# Single substitutions in a minibinder against the flagellar protein FliJ

An arginine, set on a helix between a glutamate and a group of nonpolar side chains, is the most distinctive residue of the site examined here on the flagellar FliJ protein of Pseudomonadota. A 63-residue minibinder was varied against this target one substitution at a time, and each variant was compared with the reference, the best design up to that point. All structures and binding outcomes were computed, and none was measured.

Target sequence: MADAFRLQSILDLSITRMDEAAKALAALMASEKDQTQKLQMLEQYRAEYQGQFMAAARTGLTPNQWSNYRAFLARIDDAIVHQQRQVDHSRDRAQAGQREWLDTRTRVKAFETLSDRHQVTVQRKQAKAEQRVADDRSGRQVNQD

Starting binder sequence: MSIEEELVRALAKALADEDSPKEEVKAVIREFRGRGLSLNEILDIFLEHKDEIFELVDELQAQ

Modelled complex:
Amino acid sequence: MADAFRLQSILDLSITRMDEAAKALAALMASEKDQTQKLQMLEQYRAEYQGQFMAAARTGLTPNQWSNYRAFLARIDDAIVHQQRQVDHSRDRAQAGQREWLDTRTRVKAFETLSDRHQVTVQRKQAKAEQRVADDRSGRQVNQD
Amino acid sequence: MSIEEELVRALAKALADEDSPKEEVKAVIREFRGRGLSLNEILDIFLEHKDEIFELVDELQAQ
Repeated sequence: MADAFRLQSILDLSITRMDEAAKALAALMASEKDQTQKLQMLEQYRAEYQGQFMAAARTGLTPNQWSNYRAFLARIDDAIVHQQRQVDHSRDRAQAGQREWLDTRTRVKAFETLSDRHQVTVQRKQAKAEQRVADDRSGRQVNQD
Repeated sequence: MSIEEELVRALAKALADEDSPKEEVKAVIREFRGRGLSLNEILDIFLEHKDEIFELVDELQAQ
């Protein structure tokens, strides 16, 4: 009876670890999505600003207007460079999290297989023991009445 | 003997426990995590030595 539960605790621990890794991966993927959305917002803002500038340039720009455009565009470009680094870092972390989750899943499968093999072995031993008891009873029945 | 050999024997003893193998396994995990092994390392050592562990369980249960 207790033999059916012996590997269950190890299998349960491996499943718990896999669930923890999956939760961690989901958080990393959400962070990567957030960082990517921030980058996309900055890129869109840059494109909109550049479009407004090009429209204004057709009518002529003063030196001050050119200077303001160049300075603001440089600030946007600096923010994009910084945000691209954040996206790259979050992507690397999510990729590492995916590798960790895959490793935990592989362990779960290994322990499931091991648990199944162990259960078969226990069942074979129990059947052999029951056959021995039945043989002993048959021998005694022959000698009894 | 090495920490891995100690873990293998401790896991076999815990799995062979007739009353509360689940609690004995938890105690082994806690002990060896305290000695510096991660849960992943403990699970990998189990899988690497699975045949020896089951052989030891069989020996302990035959007594």

## Valine 25 to phenylalanine

With phenylalanine in place of valine 25, in the binder's second helix, the target was predicted to be engaged less well than by the reference, the starting design. Neither binder could be placed reliably on FliJ, so no contact explained the loss.

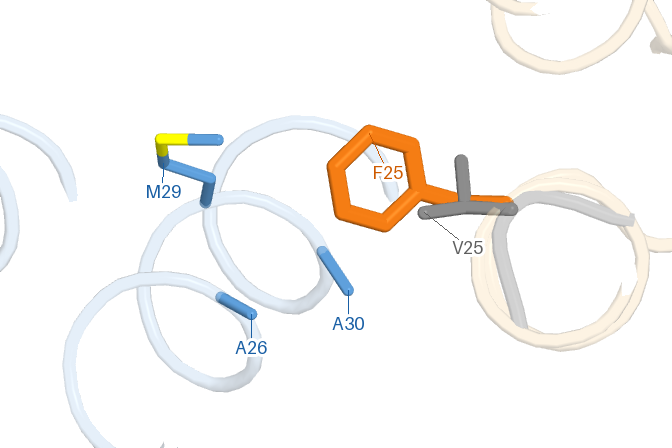
Valine 25 to phenylalanine, with the old binder laid onto the new pose, showing the old side chain in gray, the new in orange and target Ala26, Met29 and Ala30 in blue. Throughout, dashed lines are the polar contacts of just the one model drawn; a bond that most other predictions lack is treated as absent in the text.

## Lysine 22 to proline

Following substitution of lysine 22 to proline, the modelled complex was about equally stable. This second-helix lysine had no assignable partner, whereas the proline rested against target Phe5. The nonpolar contact brought no clear advantage, and lysine was retained.

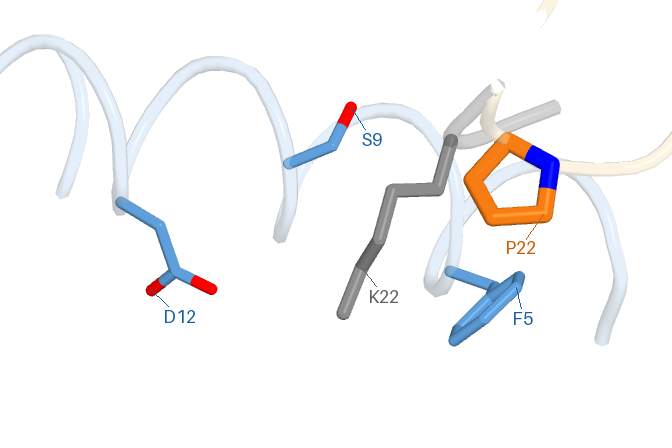
Lysine 22 to proline, with target Phe5, Ser9 and Asp12.

## Phenylalanine 46 to methionine

With phenylalanine 46 changed to methionine, the binder was expected to bind less avidly. A flexible but still sizeable side chain replaced the ring in the third helix. The binding geometry remained uncertain, leaving the decline unexplained, and the substitution was dropped.

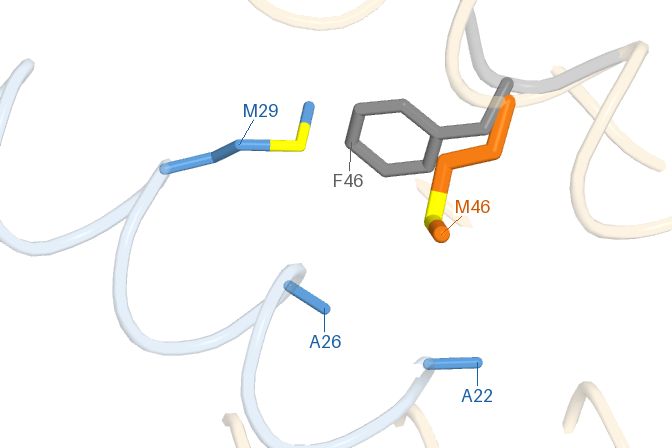
Phenylalanine 46 to methionine, with the old binder laid onto the new pose beside target Ala22, Ala26 and Met29.

## Leucine 15 to glutamate

For the leucine 15 to glutamate variant, predicted binding persisted essentially unchanged. The substitution put a negative charge on the first helix, but no dependable contacts could be read before or after it. Leucine was kept.

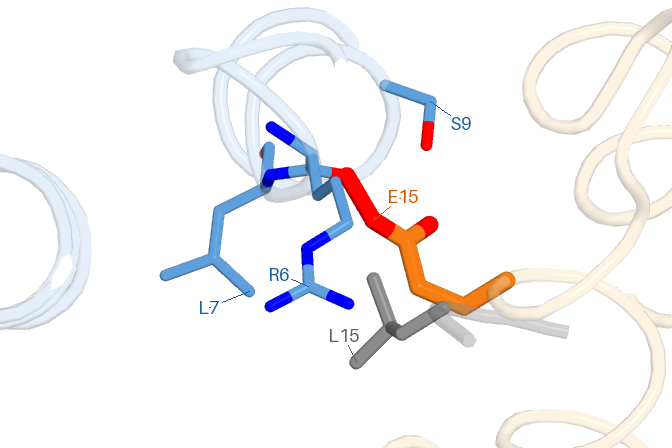
Leucine 15 to glutamate, with target Arg6, Leu7 and Ser9.

## Alanine 16 to tryptophan

With tryptophan in place of alanine 16, the target was predicted to be engaged about as well as by the reference. The alanine, in the first helix, had no defined partner, while the tryptophan residue made a backbone hydrogen bond to target Arg6. Such a bond does not in itself require an indole ring, and the substitution was not carried forward.

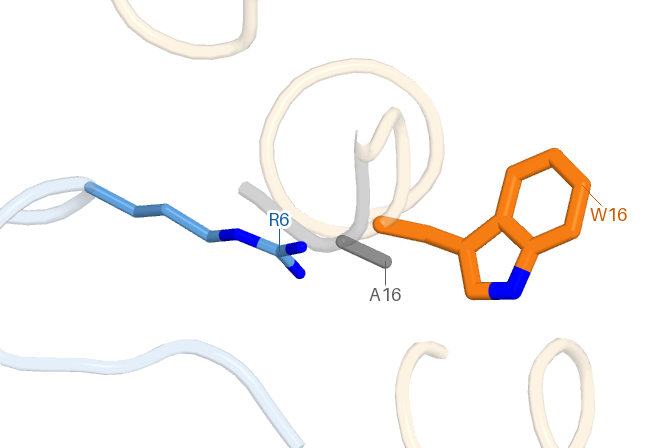
Alanine 16 to tryptophan, with target Arg6.

## Phenylalanine 46 to tyrosine

Following substitution of phenylalanine 46 to tyrosine, the computed complex was less stable. Tyrosine preserved the aromatic bulk on the third helix and added a hydroxyl group. Like methionine, it left the binder's placement unresolved and was set aside.

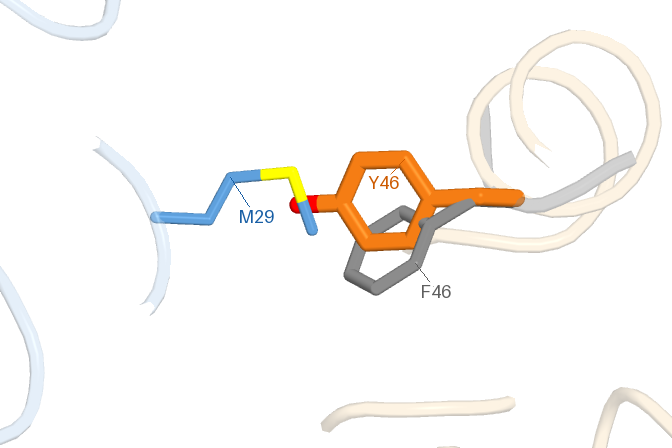
Phenylalanine 46 to tyrosine, with the old binder laid onto the new pose beside target Met29.

## Valine 25 to tyrosine

With valine 25 changed to tyrosine, the binder was expected to bind much as before. Neither aromatic residue tried at this second-helix position gave a trustworthy arrangement, so contacts could not explain why tyrosine was tolerated better than phenylalanine. Valine stayed.

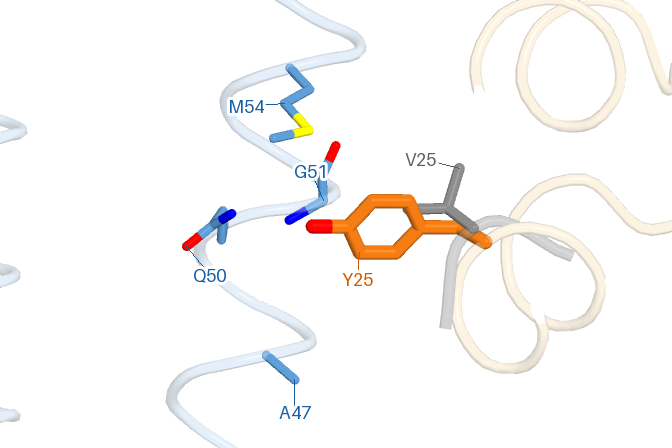
Valine 25 to tyrosine, with the old binder laid onto the new pose beside target Ala47, Gln50, Gly51 and Met54.

## Aspartate 51 to leucine

For the aspartate 51 to leucine variant, predicted binding remained about the same. Exchanging a charge for a hydrophobic group on the third helix did not settle where the binder sat, and the starting design remained the reference.

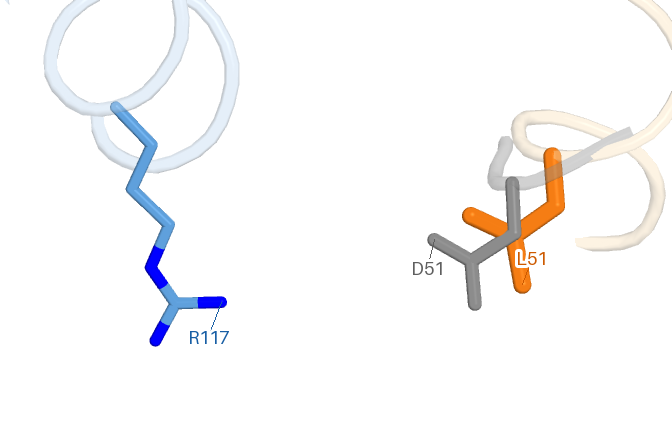
Aspartate 51 to leucine, with target Arg117.

## Asparagine 40 to tyrosine

With tyrosine in place of asparagine 40, modelled engagement of the target was poorer than with the reference. A small amide on the third helix became a large ring, but both complexes were too uncertain to reveal a cause. Asparagine was retained.

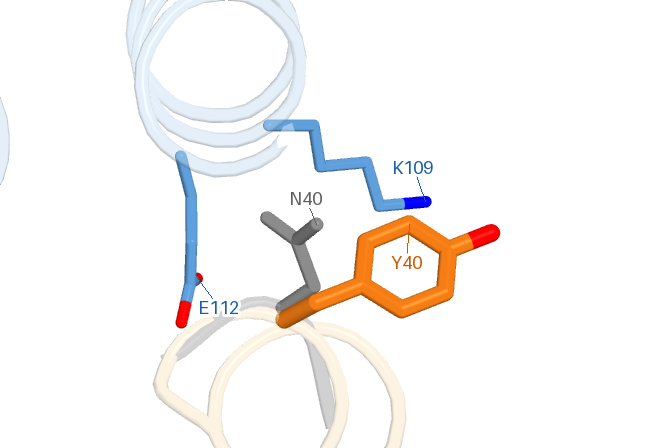
Asparagine 40 to tyrosine, with the old binder laid onto the new pose beside target Lys109 and Glu112.

## Phenylalanine 46 to alanine

Following substitution of phenylalanine 46 to alanine, the complex was predicted to be more stable. The previously unplaced binder now took up a well-defined position, with Ala46 of its third helix against target Ile10. Phenylalanine, methionine and tyrosine had all failed to give this result, which suggested that only a small side chain let the helix approach closely. This variant became the reference.

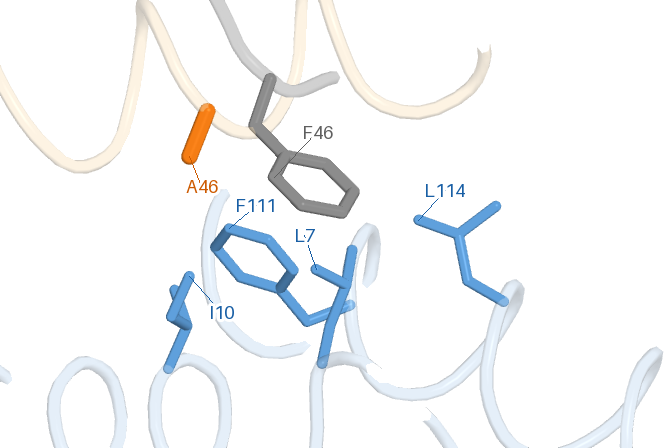
Phenylalanine 46 to alanine, with target Leu7, Ile10, Phe111 and Leu114.

## Leucine 47 to histidine

With leucine 47 changed to histidine, the binder was expected to bind far less avidly. In the reference, this third-helix leucine lay against target Ala110 and Phe111, whereas the variant could not be positioned with confidence. A polar imidazole probably suited that nonpolar patch poorly, and leucine was kept.

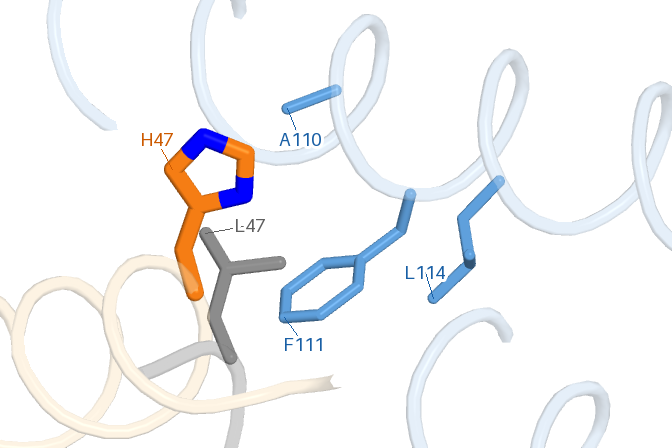
Leucine 47 to histidine, with target Ala110, Phe111 and Leu114.

## Leucine 47 to tyrosine

For the leucine 47 to tyrosine variant, predicted binding deteriorated sharply. Packing against target Ala110 and Phe111 again gave way to an uncertain arrangement. Both replacements carried flat rings with polar atoms, so the patch appeared to prefer the aliphatic shape of leucine, which was retained.

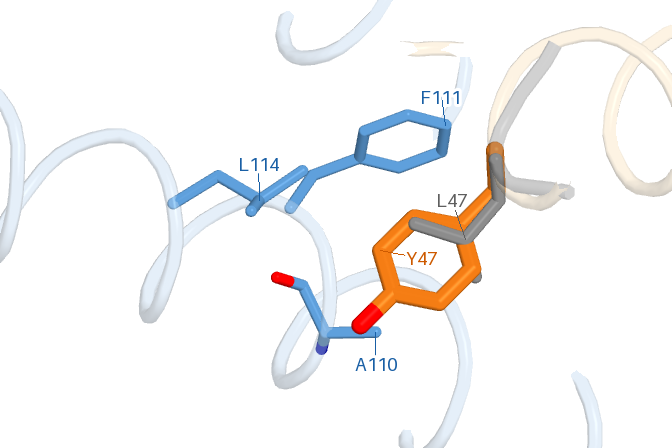
Leucine 47 to tyrosine, with the variant laid onto the earlier design's pose beside target Ala110, Phe111 and Leu114.

## Aspartate 44 to glutamate

With glutamate in place of aspartate 44, the target was predicted to be engaged far less well than by the reference. The aspartate had formed a salt bridge from the third helix to target Arg107, and the variant lacked a reliable binding mode. Because the charge was conserved, the extra methylene may have put the carboxylate out of position. Aspartate stayed.

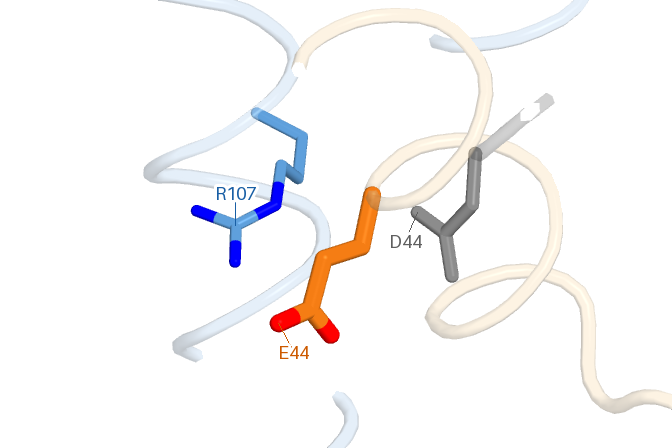
Aspartate 44 to glutamate, with target Arg107.

## Leucine 43 to methionine

Following substitution of leucine 43 to methionine, the modelled complex was less stable. The leucine, on the third helix, had nestled among target Ser14, Arg107 and Phe111, but no contacts could be assigned to methionine. A branched, less flexible side chain probably filled this space better, and the reference was unchanged.

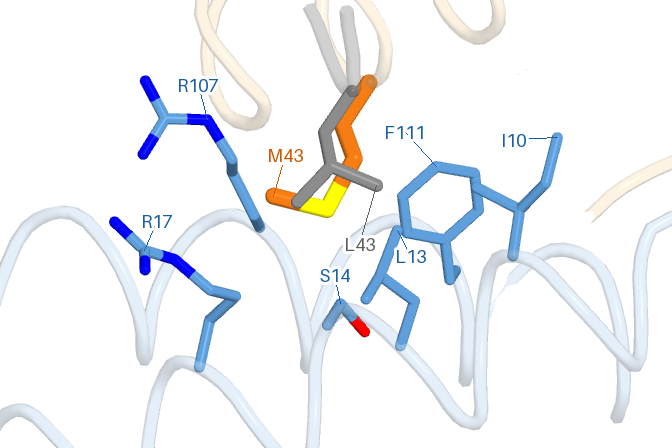
Leucine 43 to methionine, with target Ile10, Leu13, Ser14, Arg17, Arg107 and Phe111.

## Phenylalanine 54 to glutamine

With phenylalanine 54 changed to glutamine, the binder was expected to bind far more avidly. The phenylalanine, late in the third helix, had touched target Arg6 and Leu7, and glutamine kept only the Leu7 contact. Elsewhere, binder Leu43 gained packing against target Leu13 and Arg17, and binder Ile53 reached target Leu7. Removing the ring may therefore have let the helix seat better along its length. The variant, carrying Ala46 and Gln54, became the reference.

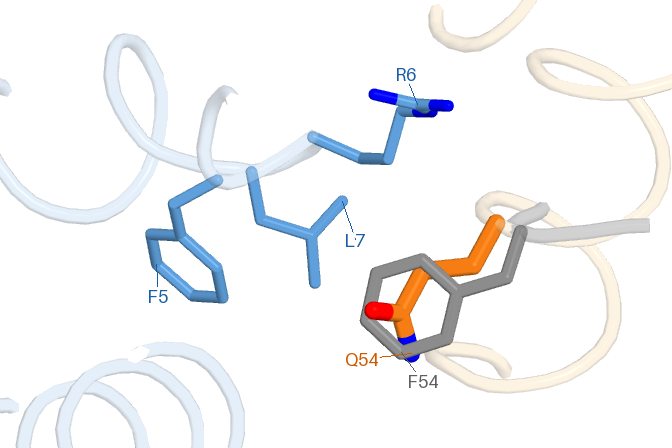
Phenylalanine 54 to glutamine, with target Phe5, Arg6 and Leu7.

## Leucine 15 to glutamine

For the leucine 15 to glutamine variant, computed binding deteriorated. The first-helix leucine had leaned on target Ile10. Glutamine instead met target Arg6 and Leu7 and hydrogen-bonded to both the backbone and side chain of target Ser9. These bonds, which must compete with water, apparently did not repay the lost hydrophobic contact, and leucine was kept. The earlier tolerance of glutamate here may have reflected a binder that was not yet seated.

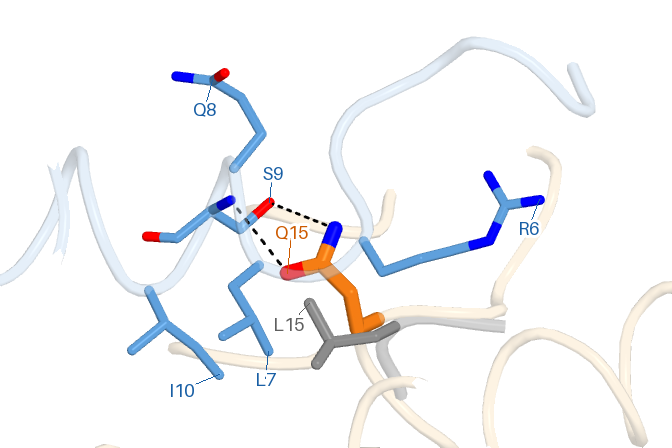
Leucine 15 to glutamine, with target Arg6, Leu7, Gln8, Ser9 and Ile10.

## Lysine 50 to methionine

With methionine in place of lysine 50, predicted engagement of the target was far worse than with the reference. The third-helix lysine had lain against target Leu114, and methionine added target Leu7 and Phe111 to that contact. Binder Leu39, Leu43 and Leu47 also gained packing against target Leu13, Phe111 and Leu114, respectively. However, binder Ile53 and Gln54 both lost target Leu7, and binder Val25 lost target Ser9. The richer local packing may have shifted the binder away from a more valuable hold on Leu7, although the contacts did not fully explain so large a decline. Lysine was retained.

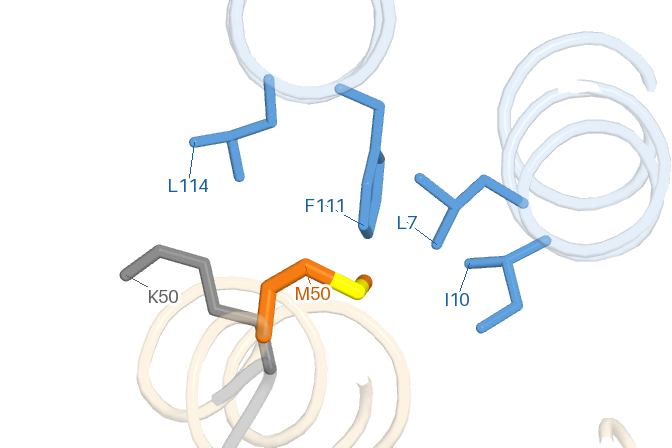
Lysine 50 to methionine, with target Leu7, Ile10, Phe111 and Leu114.

## Asparagine 40 to lysine

Following substitution of asparagine 40 to lysine, the computed complex was much less stable. The asparagine, near the start of the third helix, had hydrogen-bonded to target Arg17, Glu100 and Arg107. With lysine, the binder's position became uncertain. Repulsion from the arginines, perhaps compounded by the longer side chain, probably outweighed any attraction to the glutamate, and the substitution was dropped.

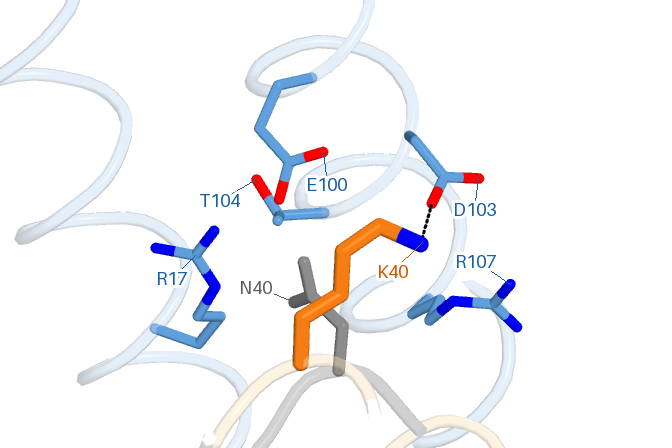
Asparagine 40 to lysine, with target Arg17, Glu100, Asp103, Thr104 and Arg107.

## Asparagine 40 to aspartate

With asparagine 40 changed to aspartate, the binder was expected to bind more avidly. Hydrogen bonds from the neutral amide gave way to salt bridges with target Arg17 and Arg107, together with a backbone hydrogen bond to Arg107. Aspartate added charge with almost no change in size, and the attraction apparently exceeded the cost of lying near the like-charged target Glu100. Binder Val25 gained a contact with target Leu13 as binder Leu43 lost it. The substitution was carried forward.

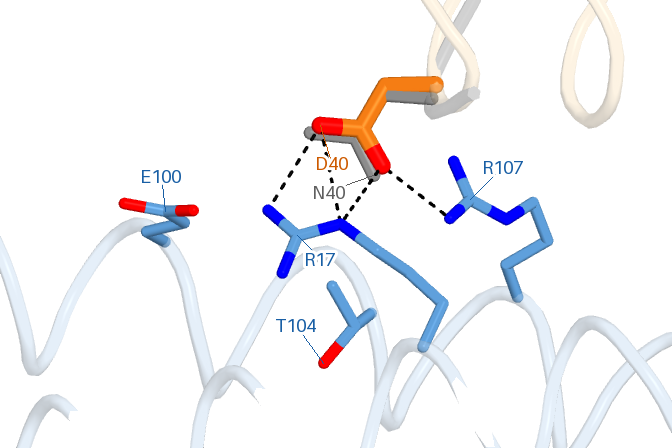
Asparagine 40 to aspartate, with target Arg17, Glu100, Thr104 and Arg107.

## The combined substitutions

The best design of the series combined phenylalanine 46 to alanine, phenylalanine 54 to glutamine and asparagine 40 to aspartate. Its predicted binding was far better than that of the starting design, and its interface was modelled with confidence.

Final binder sequence: MSIEEELVRALAKALADEDSPKEEVKAVIREFRGRGLSLDEILDIALEHKDEIQELVDELQAQ

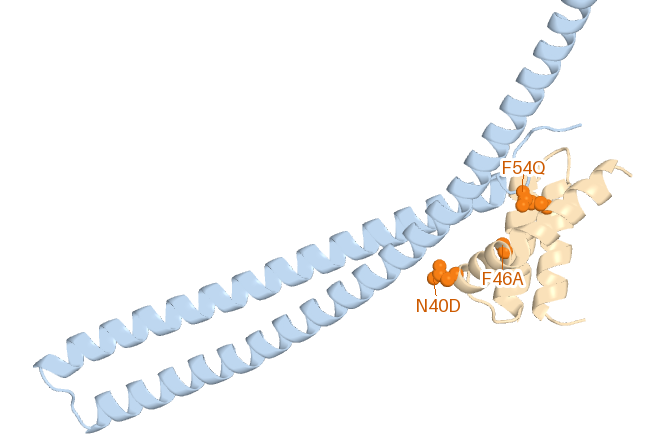
The whole final complex, with the target in pale blue, the binder in pale orange and the substituted side chains Asp40, Ala46 and Gln54 as orange spheres.

## What the predictions favor against FliJ

The predictions favored an interface carried mainly by the binder's third helix, with acidic residues flanking a largely nonpolar middle. At one end, short carboxylates suited the target's arginines: binder Asp40 paired with Arg17 and Arg107, and binder Asp44 with Arg107. At the other, binder Asp58 paired with target Arg6, although that position was never varied.

In the middle, the preferred binder residues were leucine at 43, against target Ser14, Arg17 and Arg107, leucine at 47, against target Ala110 and Phe111, and a small alanine at 46, against target Ile10. Binder Leu11 and Leu15 also covered Ile10, while binder Val25 and Lys26 met target Leu13. Farther along the third helix, lysine was preferred at 50, beside target Leu114, and glutamine at 54, beside the target loop bearing Arg6 and Leu7.

The models disfavored bulk at binder position 46, phenylalanine at 54, polar rings at 47, a large or positive residue at 40 and glutamine at 15. Even conservative lengthening at 43 or 44 was costly. Methionine at 50 was also one to avoid despite its added contacts, so a side chain for this site was best judged by the predicted fit of the whole helix.